Designing a minibinder for a bacterial DUF971 family protein

The starting design is a 92-residue minibinder that lays its fourth strand alongside a strand of the target, a bacterial DUF971 family protein.

Target: MQNYIQVKKIWQENDRQLGIIWTDDRKDIFDVVVLRRKCPCALCIDEWTHEPKLKPEDVPETLRPLMIQSVGRYALNIQFDDGHTTGIYTFTYLRELADGA

Starting design: QWINEVTSELIPFLLKIAKEVKNLEELAELIVKKVEEIFREKLDAEVEAEAEVHENYIDVDADVETEDGDKFKMLQRFNRKNGRIQFIFFPQ

Folding the sequences together gives this model.
């Protein structure tokens, strides 16, 4: 089921926000700072306790993305100007973030 | 791999030419030409790039088809005021 939702369009709404229109025609806007704070990689989330290793206050409001690229047909890799490059955001996870989870 | 080859050449070009060219429309034309050159030379790709000039930044939208028939889009934003360069690479 999750493999059916795809990105129809992706763009930078501005230098702080990423826009996605999904194949179900829903439009979501993501703050890059929020994406960084909720990065799901093993450097940011403890695999065993599921607790954040990253403190929200350690992510500056001036943070900007440098590169966004697809990973297979199921995720995005987002690289940030703080040097963090390991975040892989599945489309499912992005939808959950947009839903307010 | 080719994403890194493209960005490693394009980033220094953008930073250099922005210091030399004051007119945003002229800068946008030079960026488009360079983007098309890079994709043609490094990937033997068919490429069509267009620019949109905004008050503080230039967006370049490149539609690329590789020799193998793979299609993707590069979206590149260059902010003239703060020097930030941002990329999105996404398959079509």
């Amino acid at each position: 089921m999750q493999n059916y939702i795809q990105v129809k369009k992706i763009w930078q709404e501005n230098d702080r926000q990423l826009g996605i229109i999904w194949t179900d025609d829903r439009k979501d806007i993501f703050d890059v700072v929020v994406l960084r704070r909720k990065c799901p990689c093993a450097l940011c989330i403890d695999e065993w306790t599921h607790e954040p290793k990253l403190k929200p206050e350690d992510v500056p409001e001036t943070l900007r993305p440098l590169m966004i690229q697809s990973v297979g047909r199921y995720a995005l890799n987002i690289q940030f100007d703080d040097g963090h490059t390991t975040g892989i955001y599945t489309f499912t996870y992005l939808r959950e973030l947009a839903d307010g989870a | 791999q080719w994403i890194n080859e493209v960005t490693s050449e394009l980033i220094p070009f953008l930073l250099k030419i922005a210091k030399e060219v004051k007119n945003l429309e002229e800068l946008a034309e030079l960026i488009v030409k360079k983007v098309e050159e890079i994709f043609r030379e490094k990937l033997d790709a068919e490429v069509e790039a267009e620019a949109e000039v905004h008050e503080n930044y230039i967006d370049v939208d490149a539609d690329v088809e590789t020799e193998d028939g793979d299609k993707f889009k590069m979206l590149q934003r260059f902010n003239r005021k703060n020097g930030r360069i941002q990329f999105i690479f996404f398959p079509q």

Binder F87 and F89 form backbone hydrogen bonds with target L66, I68 and S70, pairing the strands. Binder I88 and F90 rest on a largely nonpolar patch that includes target V7, I10, W11, I68 and L76, while I3 and T7 in the binder's first helix cover target M67. All structures and binding effects here are computed, and none comes from an experiment.

Each mutant carries one replacement in the binder and is compared with the baseline, the best design so far.

Does L75F reduce the binder's hold on the target?

Prediction: Yes, the hold is greatly reduced. L75, in the binder's third strand, only grazes target I10 and W11. With phenylalanine there, the binder cannot be placed reliably on the target. A rigid ring may be too bulky for this spot.

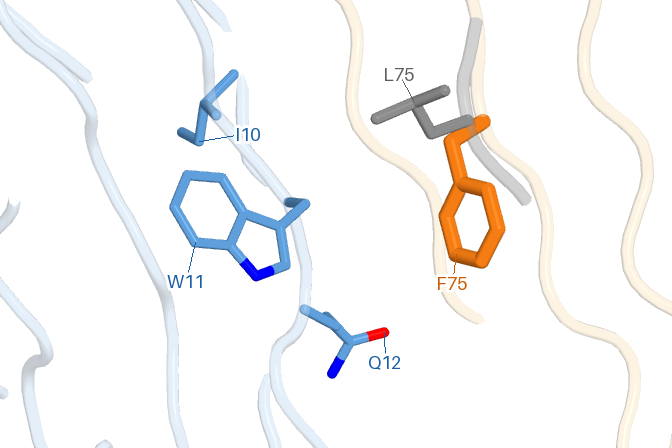
L75F near target I10, W11 and Q12, with the old side chain in gray, the new one in orange and target residues in blue. In every panel, a dashed line is a polar contact in that particular model; the description keeps to bonds found in a majority of the models.

Is I88E worth synthesizing if the goal is tighter binding?

Prediction: No, it probably binds far worse. Binder I88 nestles against target I10, W11 and I68, and the mutant has no dependable bound arrangement. Glutamate likely matches this nonpolar surface poorly, and burying its charge would be costly.

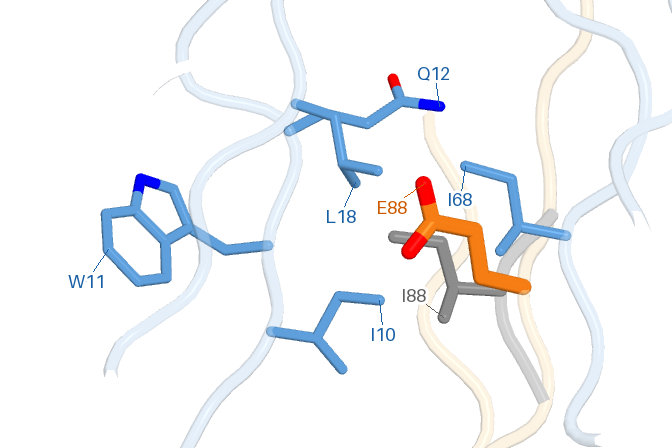
I88E laid onto the baseline's pose, with target I10, W11, Q12, L18 and I68.

Is the effect of F90I on affinity enhancing, neutral or detrimental?

Prediction: Strongly detrimental. The ring of binder F90 lies against target V7, I10, S70 and L76. With isoleucine, the binder's position becomes uncertain. The side chain is still hydrophobic, but probably too short to span the same surface.

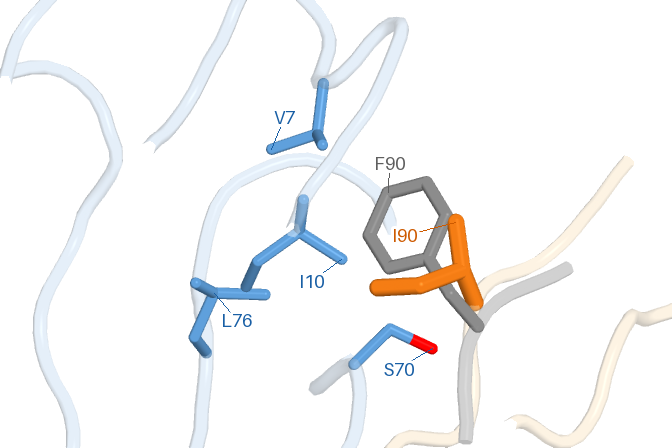
F90I with target V7, I10, S70 and L76.

Is it true that F89H leaves binding unaffected?

Prediction: No, binding drops sharply. Binder F89 leans on target M67 while its backbone pairs with target I68 and S70. The mutant yields no trustworthy complex. Histidine keeps a ring, but a smaller, more polar one that is presumably a poorer partner for methionine.

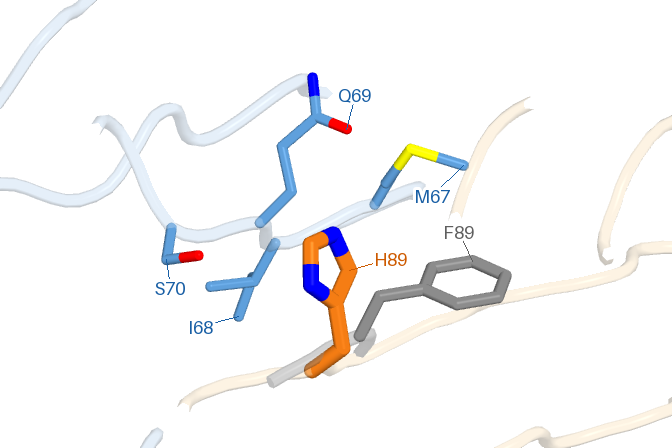
F89H with target M67, I68, Q69 and S70.

Does I85F strengthen or weaken the complex?

Prediction: It weakens it. I85, in the binder's fourth strand, just brushes target L66, and the mutant cannot be positioned with confidence. So light a contact explains little, though a large ring might disturb the nearby strand pairing.

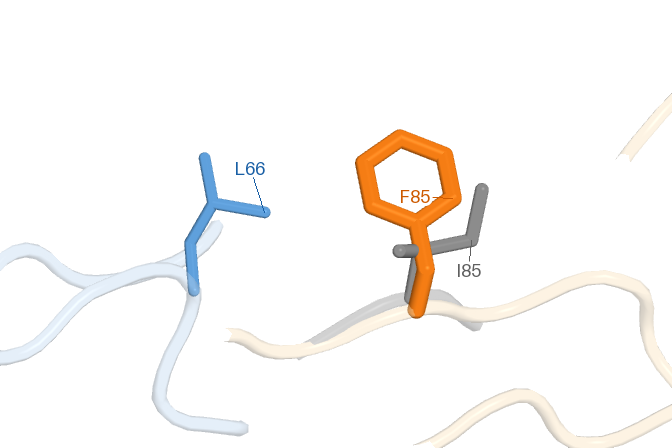
I85F beside target L66.

Does F90L loosen the binder's grip?

Prediction: Yes, considerably. Like isoleucine, leucine leaves no reliable complex in place of the contacts binder F90 makes with target V7, I10, S70 and L76. Together, these mutants suggest that the site needs the breadth of an aromatic ring as well as hydrophobicity.

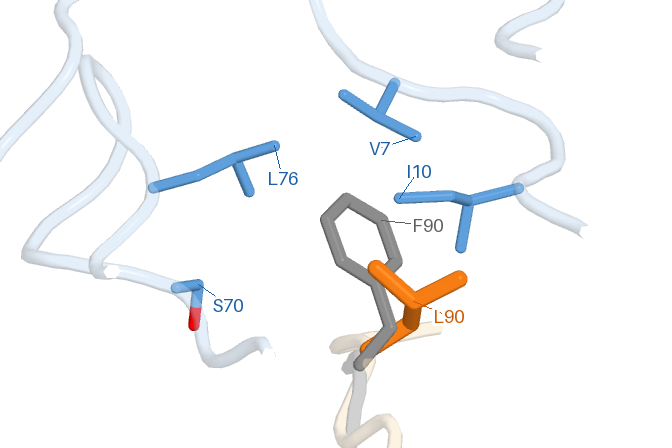
F90L with target V7, I10, S70 and L76.

Would I11R be worth making for tighter binding?

Prediction: Yes, likely worth it. I11, in the binder's first helix, has no lasting contact with the target, whereas arginine reaches far enough to graze target L66. Binder I88 also gains contact with target Q12. The extra reach may help, although these small changes do not fully explain the gain. This mutant becomes the baseline.

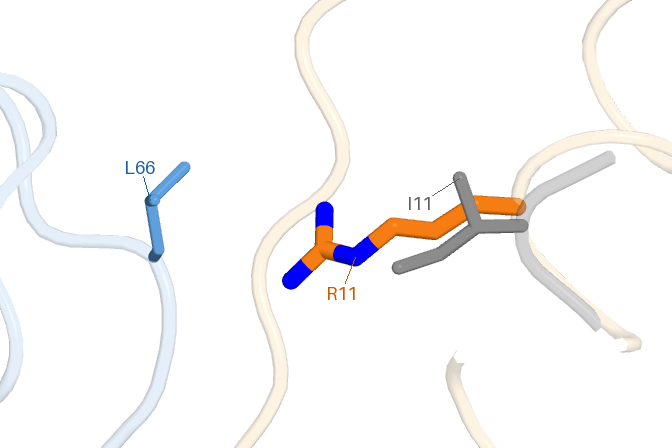
I11R beside target L66.

How should T7D be classified: enhancing, neutral or detrimental?

Prediction: Detrimental. Threonine and aspartate at binder position 7 both sit against target M67, so no lost contact accounts for the decline. A negative charge may simply be a less suitable neighbor for methionine than threonine with its methyl group.

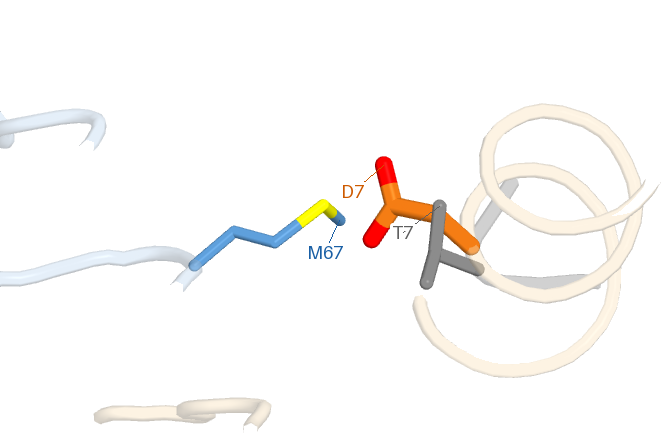
T7D beside target M67.

Would binding stay the same with L75W?

Prediction: No, it falls steeply. Binder L75 lightly touches target I10 and W11, but tryptophan presses on target Q12 instead. Binder R77 loses its hydrogen bond to the backbone of target Q12, and binder Q86 loses both its bond to the backbone of target D15 and its packing against target P65. As with L75F, bulk seems to be the problem, here unsettling neighboring contacts.

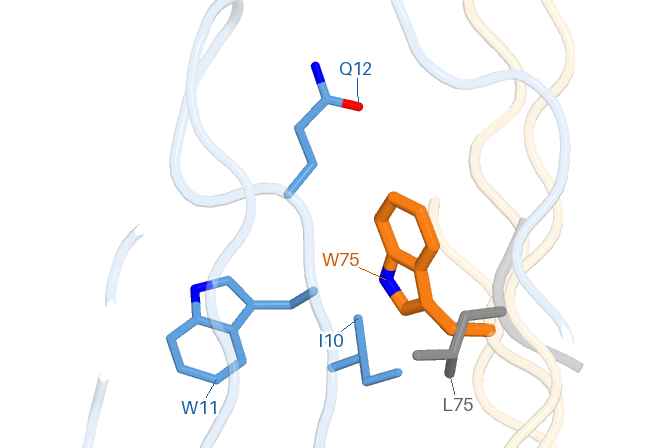
L75W with target I10, W11 and Q12.

Does I88M make the complex stronger or weaker?

Prediction: Much weaker. Methionine at binder position 88 meets the same target residues as isoleucine, namely I10, W11, Q12 and I68, so the contacts alone give no explanation. Isoleucine branches close to the backbone and favors strands. It may provide a firm fit that neither flexible methionine nor glutamate can supply.

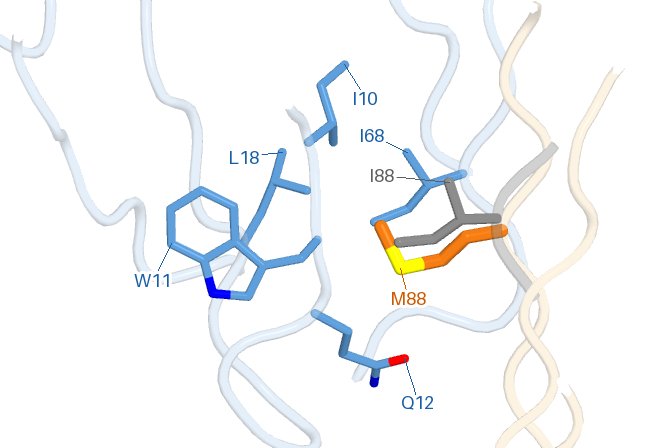
I88M with target I10, W11, Q12, L18 and I68.

Does I85V reduce the hold on the target?

Prediction: No, the hold is about the same. Valine at binder position 85 skims target L66 just as isoleucine does. Set beside I85F, this suggests that a compact, branched side chain is enough here. The baseline keeps isoleucine.

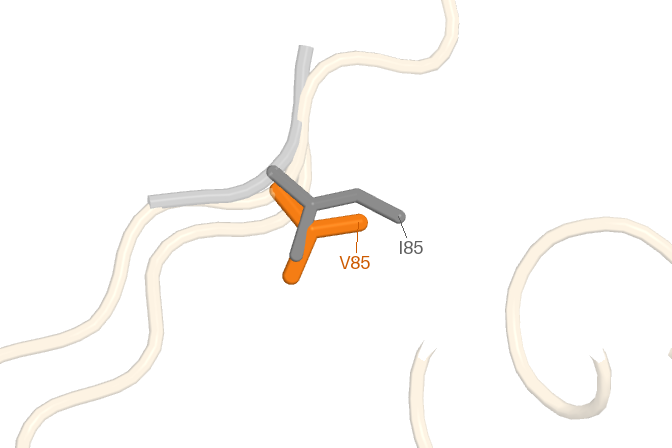
I85V, with no target residue close enough to be drawn.

Is R77E worth synthesizing in pursuit of higher affinity?

Prediction: No, it probably binds much worse. R77, in the binder's third strand, hydrogen-bonds to the backbone of target Q12, and the mutant has no convincing bound position. Glutamate cannot donate a bond to a backbone carbonyl, and it may also be repelled by target E13 and D15.

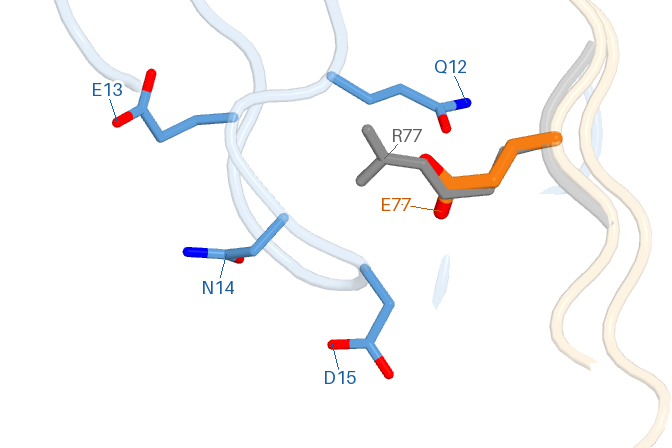
R77E laid onto the baseline's pose, with target Q12, E13, N14 and D15.

Is F89L enhancing, neutral or detrimental for affinity?

Prediction: Detrimental. Leucine at binder position 89 retains the contact with target M67 and the backbone bonds to target I68 and S70, so the cause is not evident. The decline is milder than with histidine, which suggests that nonpolar character helps and that phenylalanine's broad ring covers methionine best.

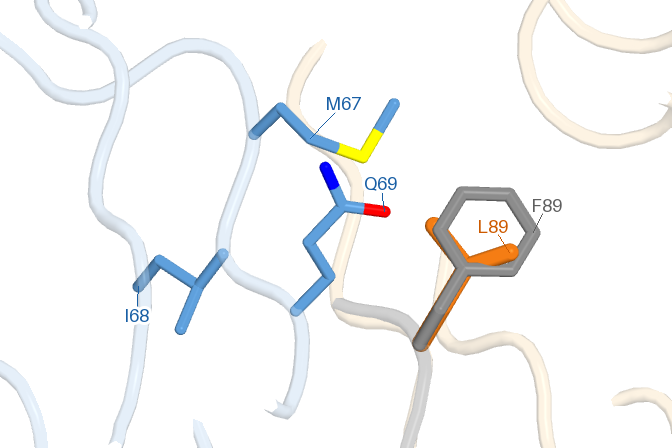
F89L with target M67, I68 and Q69.

Is it true that I3P makes no difference to binding?

Prediction: No, binding rises greatly. Proline at binder position 3 rests on target M67, as isoleucine does. Around it, binder N4 gains a hydrogen bond to target Q79 and binder R11 settles against target L66, while binder T7 leaves target M67. Proline is often well tolerated in the first turn of a helix, and its compact ring may let this helix seat differently. This mutant becomes the baseline, with I11R retained.

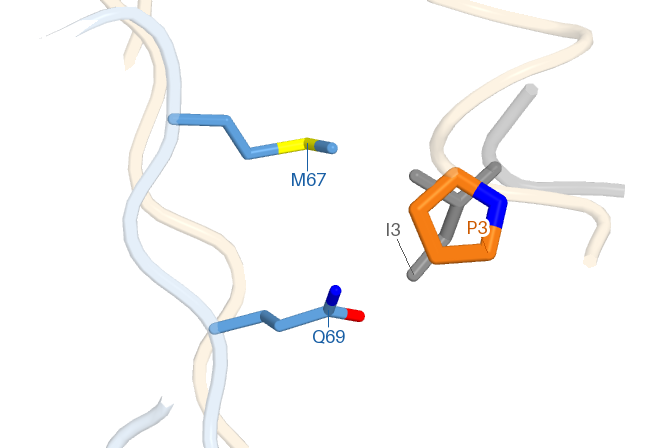
I3P with target M67 and Q69.

Does P3D strengthen or weaken the complex?

Prediction: It weakens it greatly. Binder P3 covers target M67, whereas aspartate only skims target Q69. The hydrogen bonds from binder N4 to target Q79 and from binder Q86 to target Q12 also disappear. Isoleucine and proline both offer M67 a nonpolar surface, which this position appears to need.

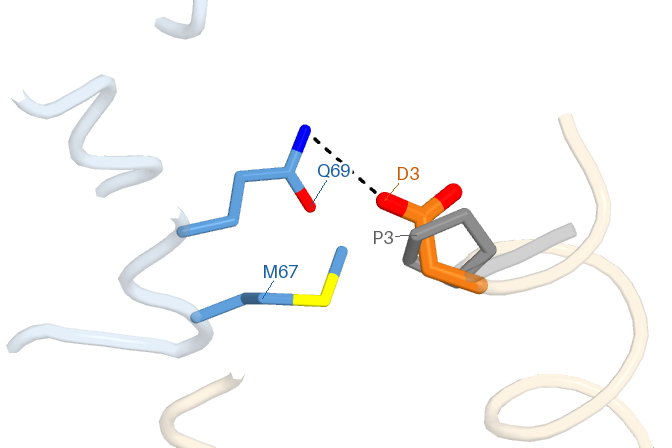
P3D with target M67 and Q69.

Does N4R lessen the binder's hold?

Prediction: Yes, by a large margin. N4, in the binder's first helix, hydrogen-bonds to target Q79, while arginine finds no persistent partner on the target. The short amide seems well matched to the gap, and a long, flexible side chain may overshoot it.

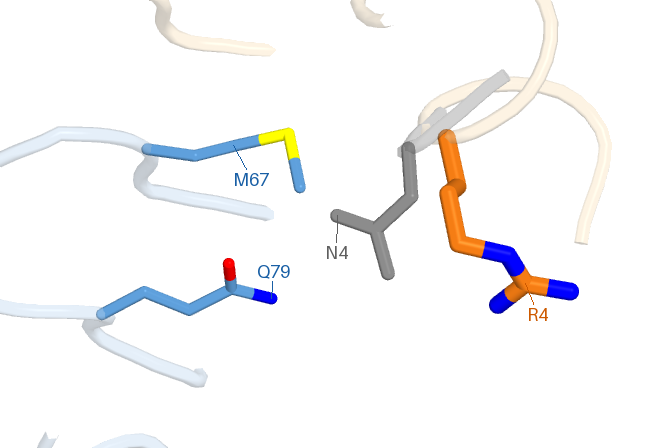
N4R with target M67 and Q79.

Is F89H worth making on the baseline that now carries I3P and I11R?

Prediction: No, it probably binds far worse. Binder F89 now contacts target Q69 as well as M67 and still pairs with target I68 and S70. Histidine again leaves the bound arrangement uncertain, so the helix replacements apparently do not make up for a more polar ring here.

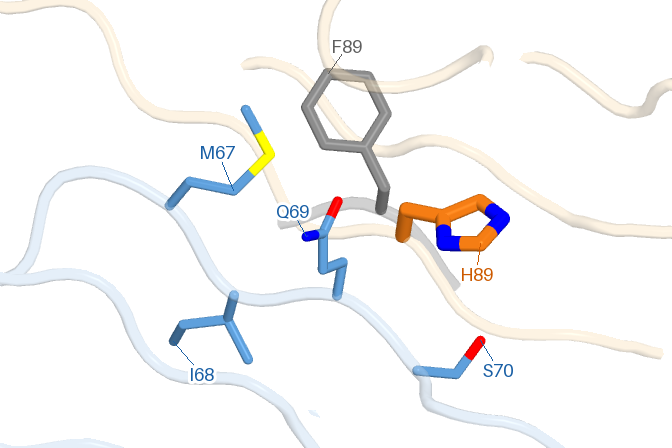
F89H with target M67, I68, Q69 and S70.

Does Y57R count as enhancing, neutral or detrimental?

Prediction: Enhancing. Neither tyrosine nor arginine at position 57, in the binder's second strand, keeps in contact with the target, so the effect looks indirect. Binder R77 trades its bond to the backbone of target Q12 for packing against target Q12 and N14. Binder R84 switches its salt bridge from target D81 to D15, and binder I88 loses contact with target Q12. Which shift matters is unclear. This mutant becomes the baseline.

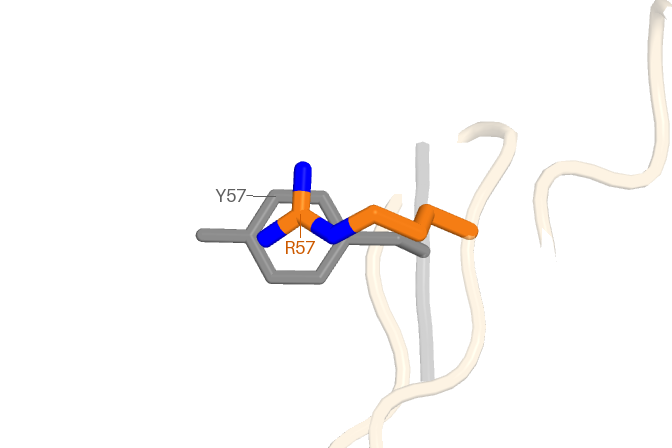
Y57R, with no target residue close enough to be drawn.

The best design overall combines I3P, I11R and Y57R. It is predicted to bind far better than the starting design, and its interface is modelled with confidence.

Final design: QWPNEVTSELRPFLLKIAKEVKNLEELAELIVKKVEEIFREKLDAEVEAEAEVHENRIDVDADVETEDGDKFKMLQRFNRKNGRIQFIFFPQ

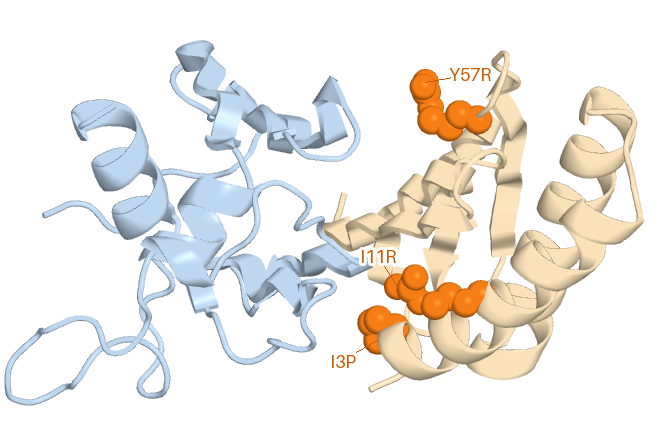
The final complex, with the target in pale blue, the binder in pale orange and the side chains that differ from the start as orange spheres.

For this target, the predictions favor a binder strand that pairs through positions 87 and 89 with the backbone of target L66, I68 and S70. Along that strand, they favor branched isoleucine at 88 against target I10, W11 and I68, phenylalanine at 89 over target M67, and phenylalanine at 90 against target V7, I10, S70, L76 and F91.

In the binder's helix, the predictions prefer proline at 3 on target M67, a short amide at 4 to bond with target Q79, and arginine at 11, which in the final model lies against target L66 and bonds to its backbone. Near target Q12, N14 and D15, they support arginine at binder position 77, joined in the model by binder Q86 and R84, though those two are untested. Arginine at binder position 57 appears to help indirectly.

The predictions argue against acidic side chains at binder positions 3, 7, 77 and 88, aromatic bulk at 75 and 85, arginine at 4 and histidine at 89. Even the nonpolar substitutes tried at 88, 89 and 90 lower predicted binding, so the shape of these side chains appears to matter as well as their hydrophobicity.